Researcher: The target is a DUF3168 domain-containing protein from Sphingobium.
Target sequence: MDSAFYSALKSFTGSAKVYPVLAPDDAVAPMVVYQRTSTQRDLTIDGLSGLVSASYRIDIYATSLKAAQSLSDTVVIGLSQHKEAPINYITIDNEFDGSDLSGDPKLFRMIVEVTAHFNL
Starting binder: QSIGDMNEEEFDDYHRELYEAYQRELDEVEALGSLSEEQKEWLRAFAKEPYDLAVDALNRARRRARRRRQ

Predicted structure:
């Protein structure tokens, strides 16, 4: 359970390290940081089966914009096609350049927001 | 305010906020009707995952802040 989204995400990130919530101090790009941002429980109702949706923010860091975009594209394509239990499917809600060039060192960042849909 | 700038009291307060949010989610799960105990256990584990991950991240940040003060 607690690794289902991590496992899906990790399968599409190649050699980039994947960290929940916060990367360690010594983390090196390319790296991917993710966190669950909300949970929606559409539980019914008449007891047939419930739907649970969890939204995630995924920050994809790289040393060039092209590398960040390429990894982001790979992640988006992979997650959008992932339908392995306990995850029924994943929708891509948003993707955009969120580079924080005020940092040291400067890192390029793509932000991807997705919703994973689970059956109980 | 960035997590890296927090003092010990601020770290404790943030941990309390995480715990309270987690407990509210558990209360919502327990209030759900028409679920088996197996389904409720799944939802409890699902709610716990982000809490555990956030606490681990908070503890890493706390250790980092302590090192900077020494």
């Amino acid at each position: 359970m607690d690794s289902a989204f991590y496992s899906a995400l990790k399968s599409f990130t190649g050699s980039a390290k994947v960290y929940p919530v916060l990367a360690p101090d010594d983390a090196v790009a390319p790296m991917v940081v993710y966190q669950r941002t909300s949970t929606q429980r559409d539980l019914t109702i008449d007891g047939l089966s419930g739907l649970v949706s969890a939204s995630y923010r995924i920050d994809i860091y790289a040393t060039s914009l092209k590398a960040a975009q390429s990894l982001s594209d790979t992640v988006v394509i992979g997650l959008s096609q992932h339908k392995e239990a306990p995850i029924n499917y994943i929708t891509i809600d948003n993707e955009f350049d969120g580079s924080d060039l005020s940092g040291d060192p400067k890192l390029f960042r793509m932000i991807v927001e997705v919703t994973a849909h689970f059956n109980l | 305010q960035s997590i890296g700038d927090m003092n010990e009291e601020e770290f404790d307060d943030y941990h309390r906020e995480l715990y309270e949010a987690y407990q509210r989610e558990l209360d919502e799960v327990e209030a759900l009707g028409s679920l088996s105990e197996e389904q409720k256990e799944w939802l409890r584990a699902f709610a716990k995952e982000p809490y555990d991950l956030a606490v681990d991240a908070l503890n890493r940040a706390r250790r980092r802040a302590r090192r900077r003060r020494q």
Every structure and every binding outcome discussed here is computed by a structure prediction model; none has been measured in the lab.

Researcher: The first step is F46W, in the binder's second helix. What happens when that phenylalanine becomes tryptophan?

Modeller: The swap is predicted to bind far worse, so F46 stays. In the working design, F46 lies against the target's strand residues R36, T39, V52, A54 and F118, while its backbone hydrogen-bonds to R36. With W46 the model no longer settles on a trustworthy complex, so no new contacts can be read. Both side chains are aromatic, so the likelier problem is size: tryptophan may be too large for a spot already touching five residues.

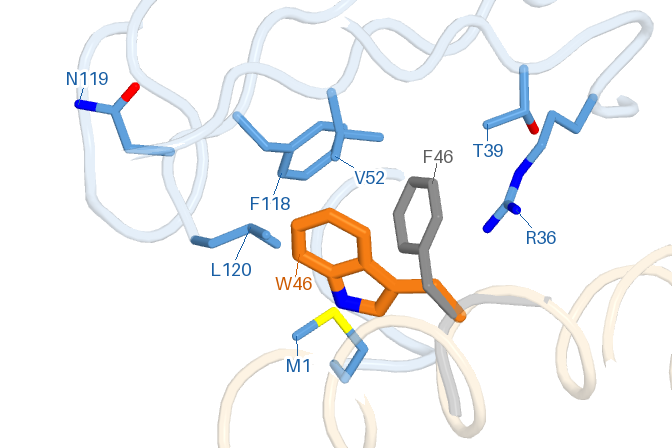
F46W laid onto the earlier pose, with the old side chain gray, the new one orange and target residues, including R36, T39, V52 and F118, in blue. In every panel, a dashed line is a polar contact in that particular model; the text goes by what most predictions agree on, which may be fewer bonds.

Researcher: Next is E28I, near the end of the first helix. How does isoleucine do there?

Modeller: It is predicted to bind far worse, and E28 is kept. The glutamate forms a salt bridge with the target's R41. I28 hardly meets that arginine, the binder shifts in its predicted position, and the binder's L43 loses its own contact with R41. A plausible reason is charge: isoleucine has none, so it cannot pair with a positive arginine.

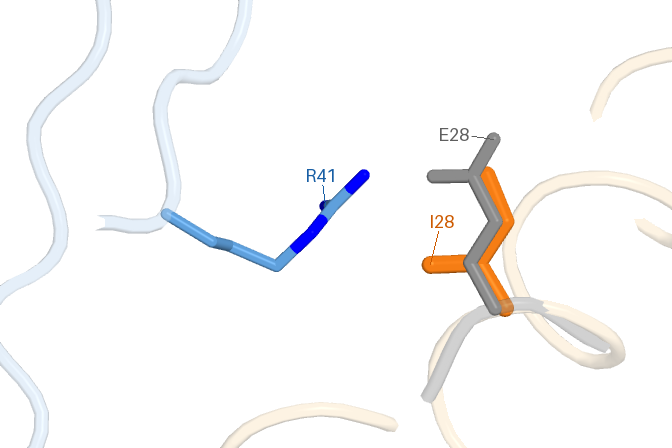
The E28I swap beside the target's R41.

Researcher: Now A47V, one position along from F46 in the second helix. What does the slightly larger side chain do?

Modeller: Binding is predicted to be far worse, and the working design does not change. A47 makes only slight contact with the target's R36, so there is little interaction to lose. Yet with V47 the model can't place the binder with confidence. Valine's extra bulk may be unwelcome here, but the contacts alone don't explain so large a drop.

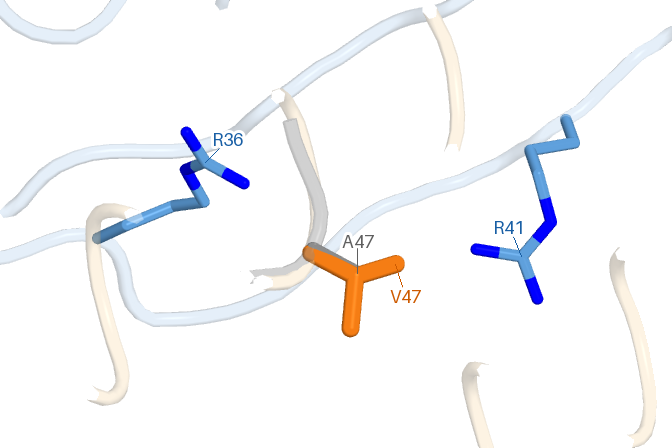
A47V laid onto the earlier pose, near the target's R36 and R41.

Researcher: The next step reverses a charge: E49K, also in the second helix. What is the outcome?

Modeller: This one is predicted to bind far worse, so the glutamate remains. E49 makes a salt bridge with the target's R36 and rests against the target's D2. Once lysine replaces it, the predicted complex becomes unreliable. Lysine is positive, like R36, so the likely cause is repulsion where there had been attraction.

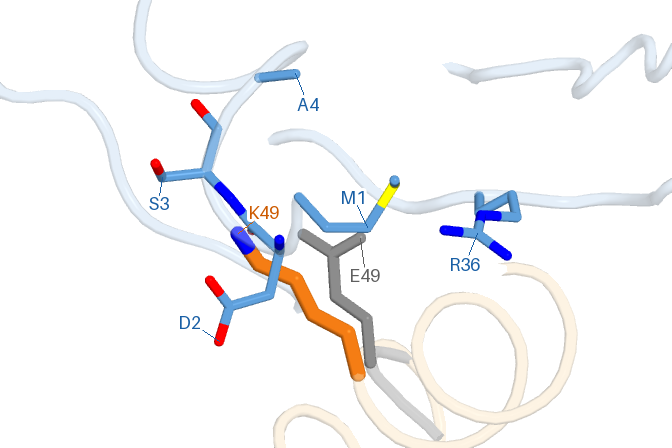
E49K laid onto the earlier pose, with the target's D2, S3 and R36 among the residues drawn.

Researcher: And E49L, which puts a greasy side chain at the same position?

Modeller: Again the prediction is far worse binding, and E49 stays in place. The contacts at stake are the same: the salt bridge to the target's R36 and the packing on D2. No dependable arrangement emerges with L49. Leucine would not repel R36 as lysine might, but it cannot pair with it either. Taken together, the two swaps suggest that a negative charge matters at this position.

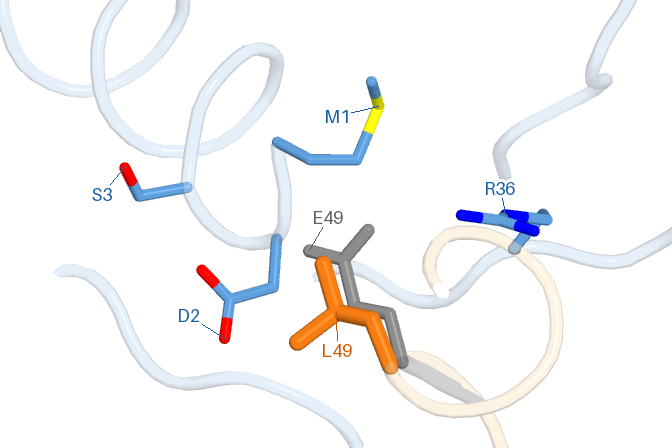
E49L laid onto the earlier pose, with the target's D2, S3 and R36 among the residues drawn.

Researcher: Then W42A, earlier in the second helix. What happens when the tryptophan is cut back to alanine?

Modeller: The trimmed version is predicted to bind far worse, so W42 is retained. That tryptophan covers the target's V52 and F118, both in strands, and L120 in a loop. With A42 the model loses its confidence in how the two proteins fit together. Alanine is far smaller and probably leaves much of that nonpolar surface uncovered.

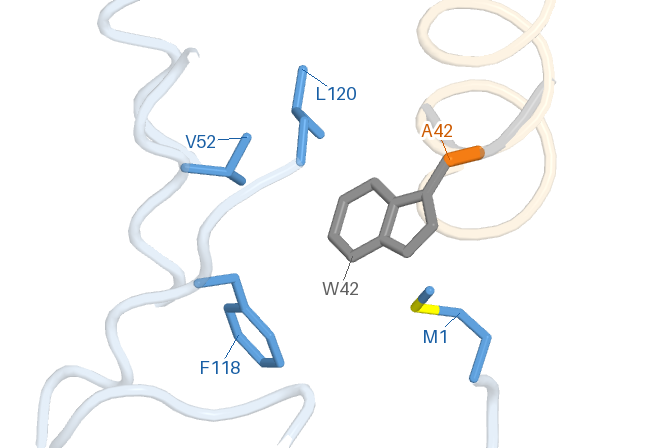
W42A laid onto the earlier pose, near the target's V52, F118 and L120.

Researcher: R60W comes next, further along the second helix. How does tryptophan compare with arginine there?

Modeller: It is predicted to bind far worse, and R60 stays for now. The arginine only grazes the target's P20 and L22, so the swap gives up little direct contact. Even so, the model finds no convincing complex with W60. Tryptophan might be expected to suit nonpolar neighbours such as these, and the contacts don't show why it fails.

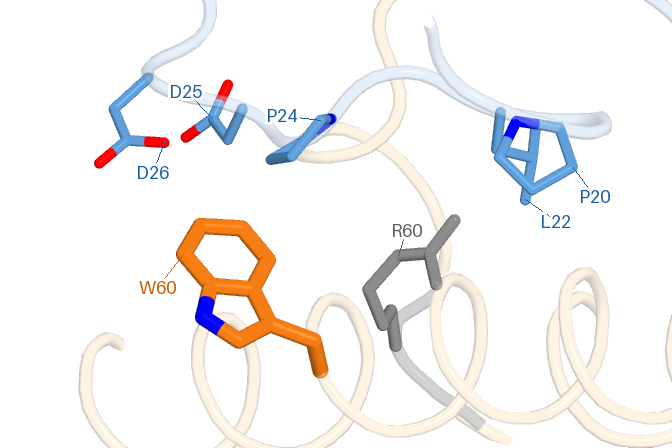
The R60W swap, with the target's P20, L22, P24 and D25 among the residues drawn.

Researcher: What about L53F, in the middle of the second helix?

Modeller: Phenylalanine here is predicted to bind far worse, so the working design keeps L53. The leucine sits on the target's P20, at the edge of the sheet. After the swap, the position of the binder can't be predicted reliably. Both side chains are nonpolar, which points to size or shape rather than polarity: the bulkier ring may not fit where leucine does.

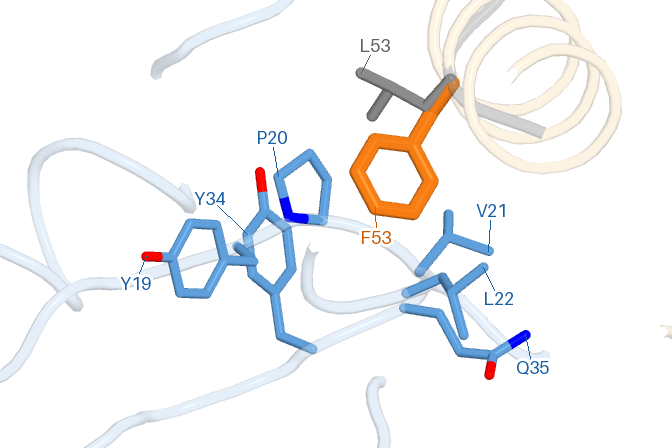
L53F laid onto the earlier pose, with the target's P20, V21, L22 and Y34 among the residues drawn.

Researcher: R64Q is next, toward the far end of the second helix. What does removing that charge do?

Modeller: The swap is predicted to bind better, and Q64 enters the working design. R64 had a salt bridge with the target's loop residue D25 and also packed against it. Q64 keeps the packing but gives up the salt bridge. The contacts don't explain the gain, since on paper an ionic pair has been lost. What they do show is that the charge is not essential at this position.

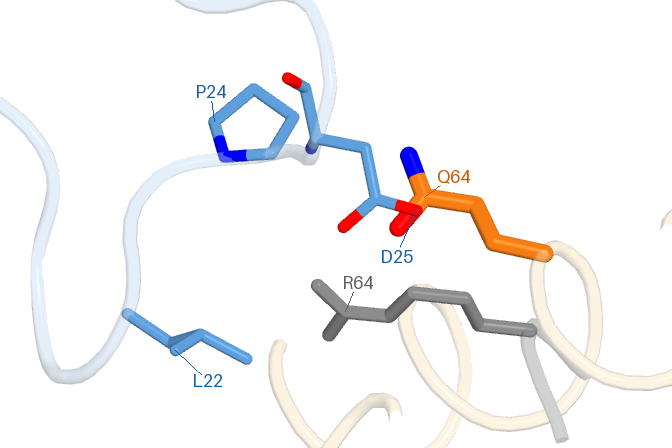
The R64Q swap beside the target's L22, P24 and D25.

Researcher: The next step makes two swaps at once, L32I/R60M. The first is in the loop between the helices, the second in helix two. How does the pair do?

Modeller: Together they are predicted to bind better, and both are carried forward with Q64. I32 touches the target's L43 just as L32 did. M60 now packs on the target's L22 and P24, where R60 had only grazed P20 and L22. Elsewhere, Q64 gains hydrogen bonds to D25, one of them to its backbone, while the binder's I3 lets go of L22. Methionine's nonpolar chain plausibly suits L22 and P24, but this step alone can't divide the credit between the two swaps.

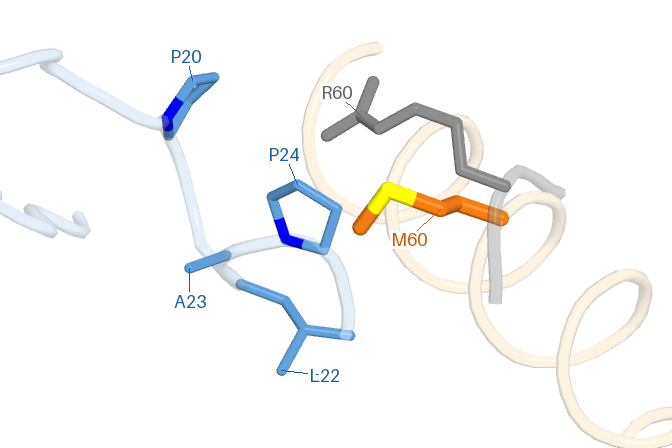
The R60M part of the double swap, near the target's P20, L22, A23 and P24.

Researcher: M60R puts arginine back at position 60 while keeping I32 and Q64. What does that show?

Modeller: Reverting is predicted to bind worse, though not drastically so, and M60 stays. R60 goes back to grazing the target's P20 and L22. The binder's I3 and A57 pick up contact with L22, but Q64 loses a hydrogen bond to D25. This isolates position 60: with I32 and Q64 present, methionine is favored over arginine, probably because it is nonpolar like its neighbours. What I32 contributes is still unknown.

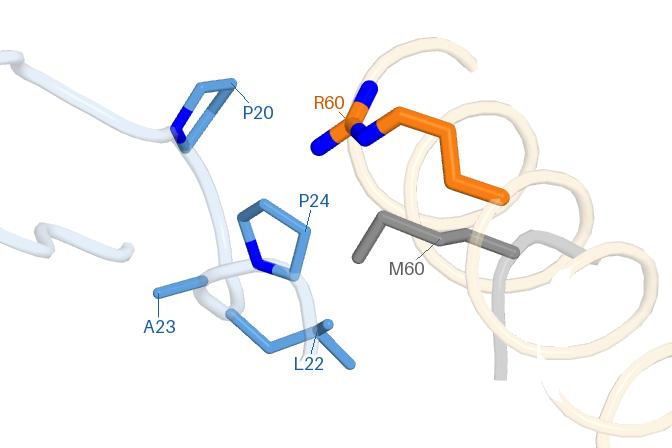
The M60R swap near the target's P20, L22, A23 and P24.

Researcher: A54S is a small change in the middle of the second helix. Does the added hydroxyl matter?

Modeller: Hardly at all: binding is predicted to be about the same, and A54 is kept. The alanine only just reaches the target's V21. S54 does the same and lightly touches Q35 as well. Serine is nearly as small as alanine, which fits the lack of any real change.

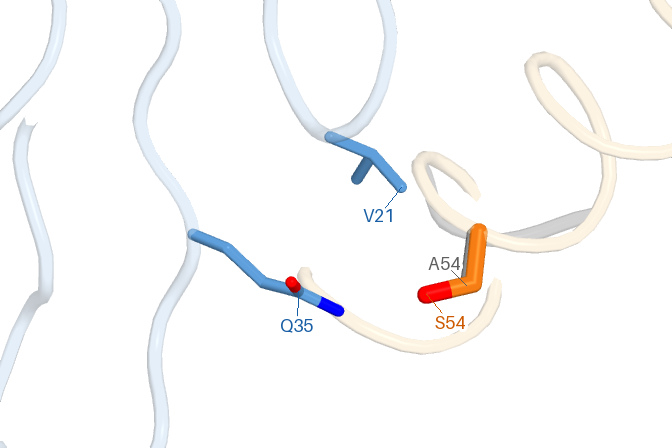
The A54S swap near the target's V21 and Q35.

Researcher: Position 42 comes up again with W42V. How does valine do in place of the tryptophan?

Modeller: Valine is predicted to bind far worse, so W42 remains. The tryptophan still covers the target's V52, F118 and L120, and with V42 the model can't commit to a complex. Valine is nonpolar, so greasiness alone seems not to be enough. As with alanine, the missing size is the likely trouble.

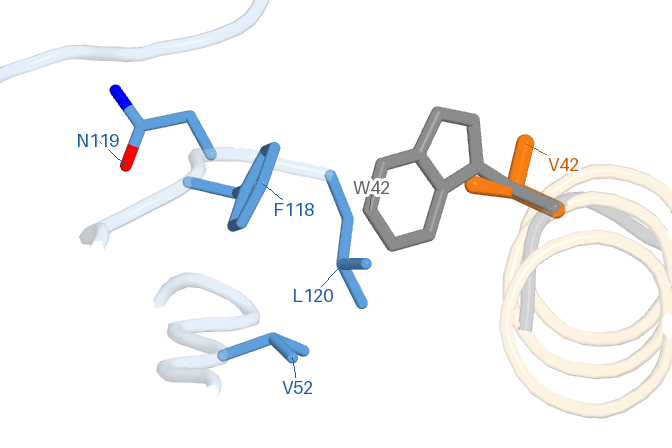
W42V laid onto the earlier pose, near the target's V52, F118, N119 and L120.

Researcher: Now P50E, right after E49. Could a second glutamate serve well beside R36?

Modeller: Binding is predicted to be far worse, and P50 stays. The proline packs against the target's R36. E50 carries a charge opposite to that arginine's, yet the predicted complex falls apart. Since E49 already pairs with R36, another negative charge may add little, but the contacts don't explain a loss this large.

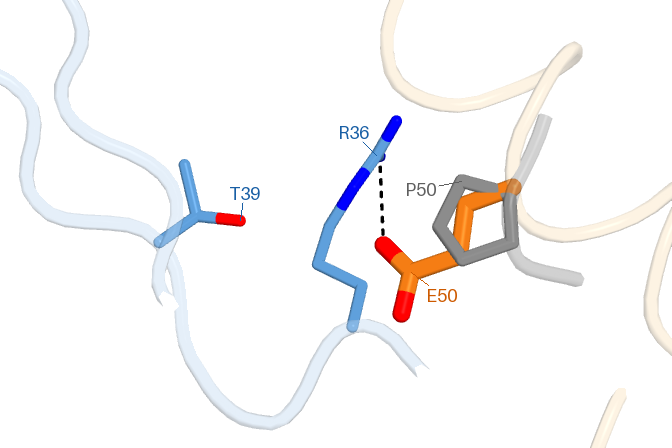
The P50E swap near the target's R36 and T39.

Researcher: The next step is another pair, E25G/A54R, with one swap in each helix. What is the result?

Modeller: The pair is predicted to bind far worse, so both original residues are kept. E25 forms a salt bridge with the target's R41, and A54 barely reaches V21. The double variant gives no reliable complex to inspect. Glycine has no side chain to pair with R41, and arginine is much bulkier than alanine. Either change could be responsible, and this step cannot separate them.

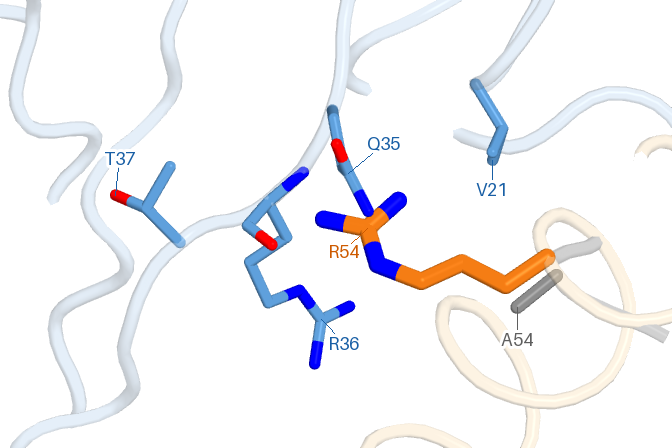
The A54R part of the double swap laid onto the earlier pose, near the target's V21, Q35, R36 and T37.

Researcher: F46Q/A54Y changes two positions in the second helix. How does that combination fare?

Modeller: It is predicted to bind far worse, and F46 and A54 both stay. F46 still packs on the target's R36, T39, V52, A54 and F118, while A54 has only its faint contact with V21. No confident arrangement is predicted for the double variant. Polar glutamine is a poor match for the nonpolar part of that patch, but the large tyrosine arrives at the same time, so the blame can't be assigned.

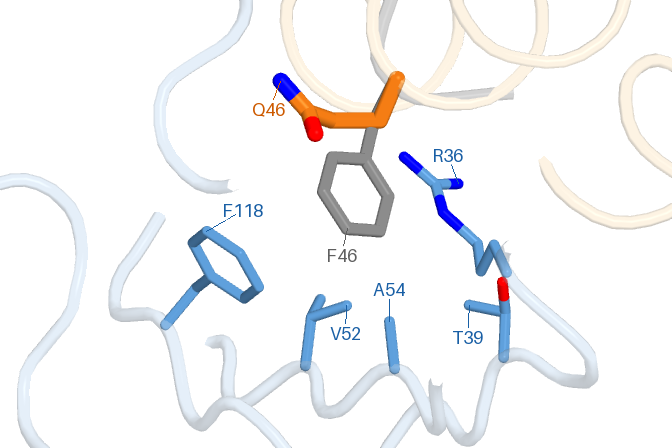
The F46Q part of the double swap laid onto the earlier pose, near the target's R36, T39, V52, A54 and F118.

Researcher: And L35I/E49T, with one swap in the loop between the helices and one in the second helix?

Modeller: This pair is predicted to bind far worse, so neither swap is adopted. L35 makes only marginal contact with the target's L120. E49 does more: in the current working design it pairs with R36, and it also packs on and hydrogen-bonds to S3. The model can't place the double variant reliably. Threonine has no charge to offer R36, which agrees with the earlier losses at position 49, but the share due to L35I is unresolved.

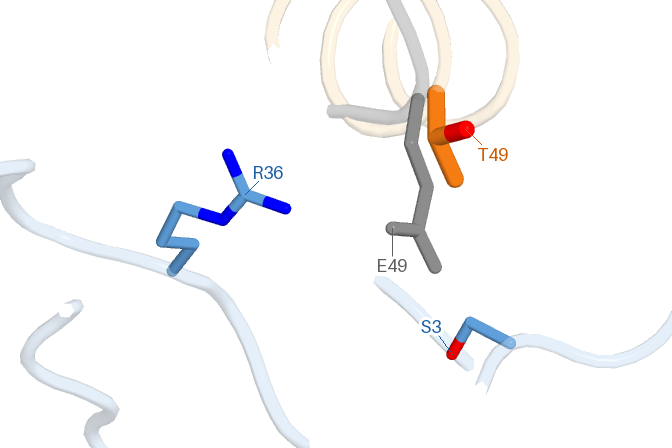
The E49T part of the double swap laid onto the earlier pose, near the target's S3 and R36.

Researcher: Which design stands at the end, and how does it compare with the start?

Modeller: The best design is the start plus L32I, R60M and R64Q, and it is predicted to bind far better than the start. Its complex is predicted with confidence, and R68 also forms a salt bridge with the target's D25.
Final design: QSIGDMNEEEFDDYHRELYEAYQRELDEVEAIGSLSEEQKEWLRAFAKEPYDLAVDALNMARRQARRRRQ

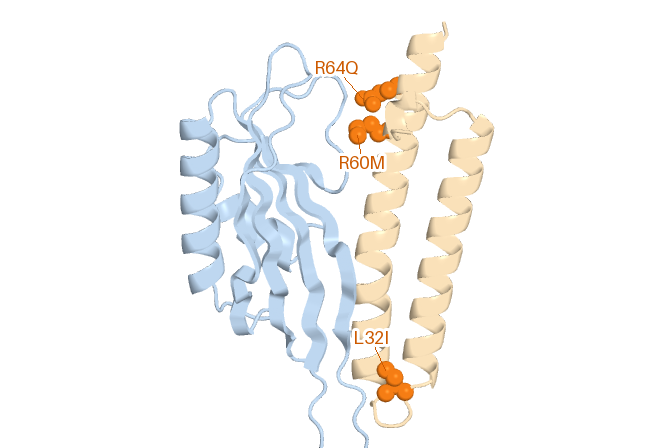
The whole final complex, with the target pale blue, the binder pale orange and the side chains that differ from the start shown as orange spheres.

Researcher: So what does this target want from a binder?

Modeller: The predictions favor a nonpolar centre flanked by negative charges. In the centre, F46 and W42 cover V52 and F118, with W42 also reaching L120. Position 42 wants a large aromatic, since alanine and valine both fail. Position 46 favors phenylalanine: tryptophan fails alone, and glutamine fails in a pair.

Around that centre, the target's arginines call for acids. E49 faces R36, and lysine and leucine each fail there. E28 faces R41, and isoleucine fails. E25 also pairs with R41, but it was changed only alongside A54R, so its own weight is unproven.

Toward the end of the second helix, the predictions favor methionine at 60, against L22 and P24, and glutamine at 64, beside D25. Isoleucine at 32 is acceptable in the best design, but its own effect was never isolated.

What to avoid is extra bulk at 47, 53 and 60, where valine, phenylalanine and tryptophan respectively fail, and glutamate in place of P50. Position 54 tolerates serine; larger residues there appear only in failed pairs, so they remain doubtful.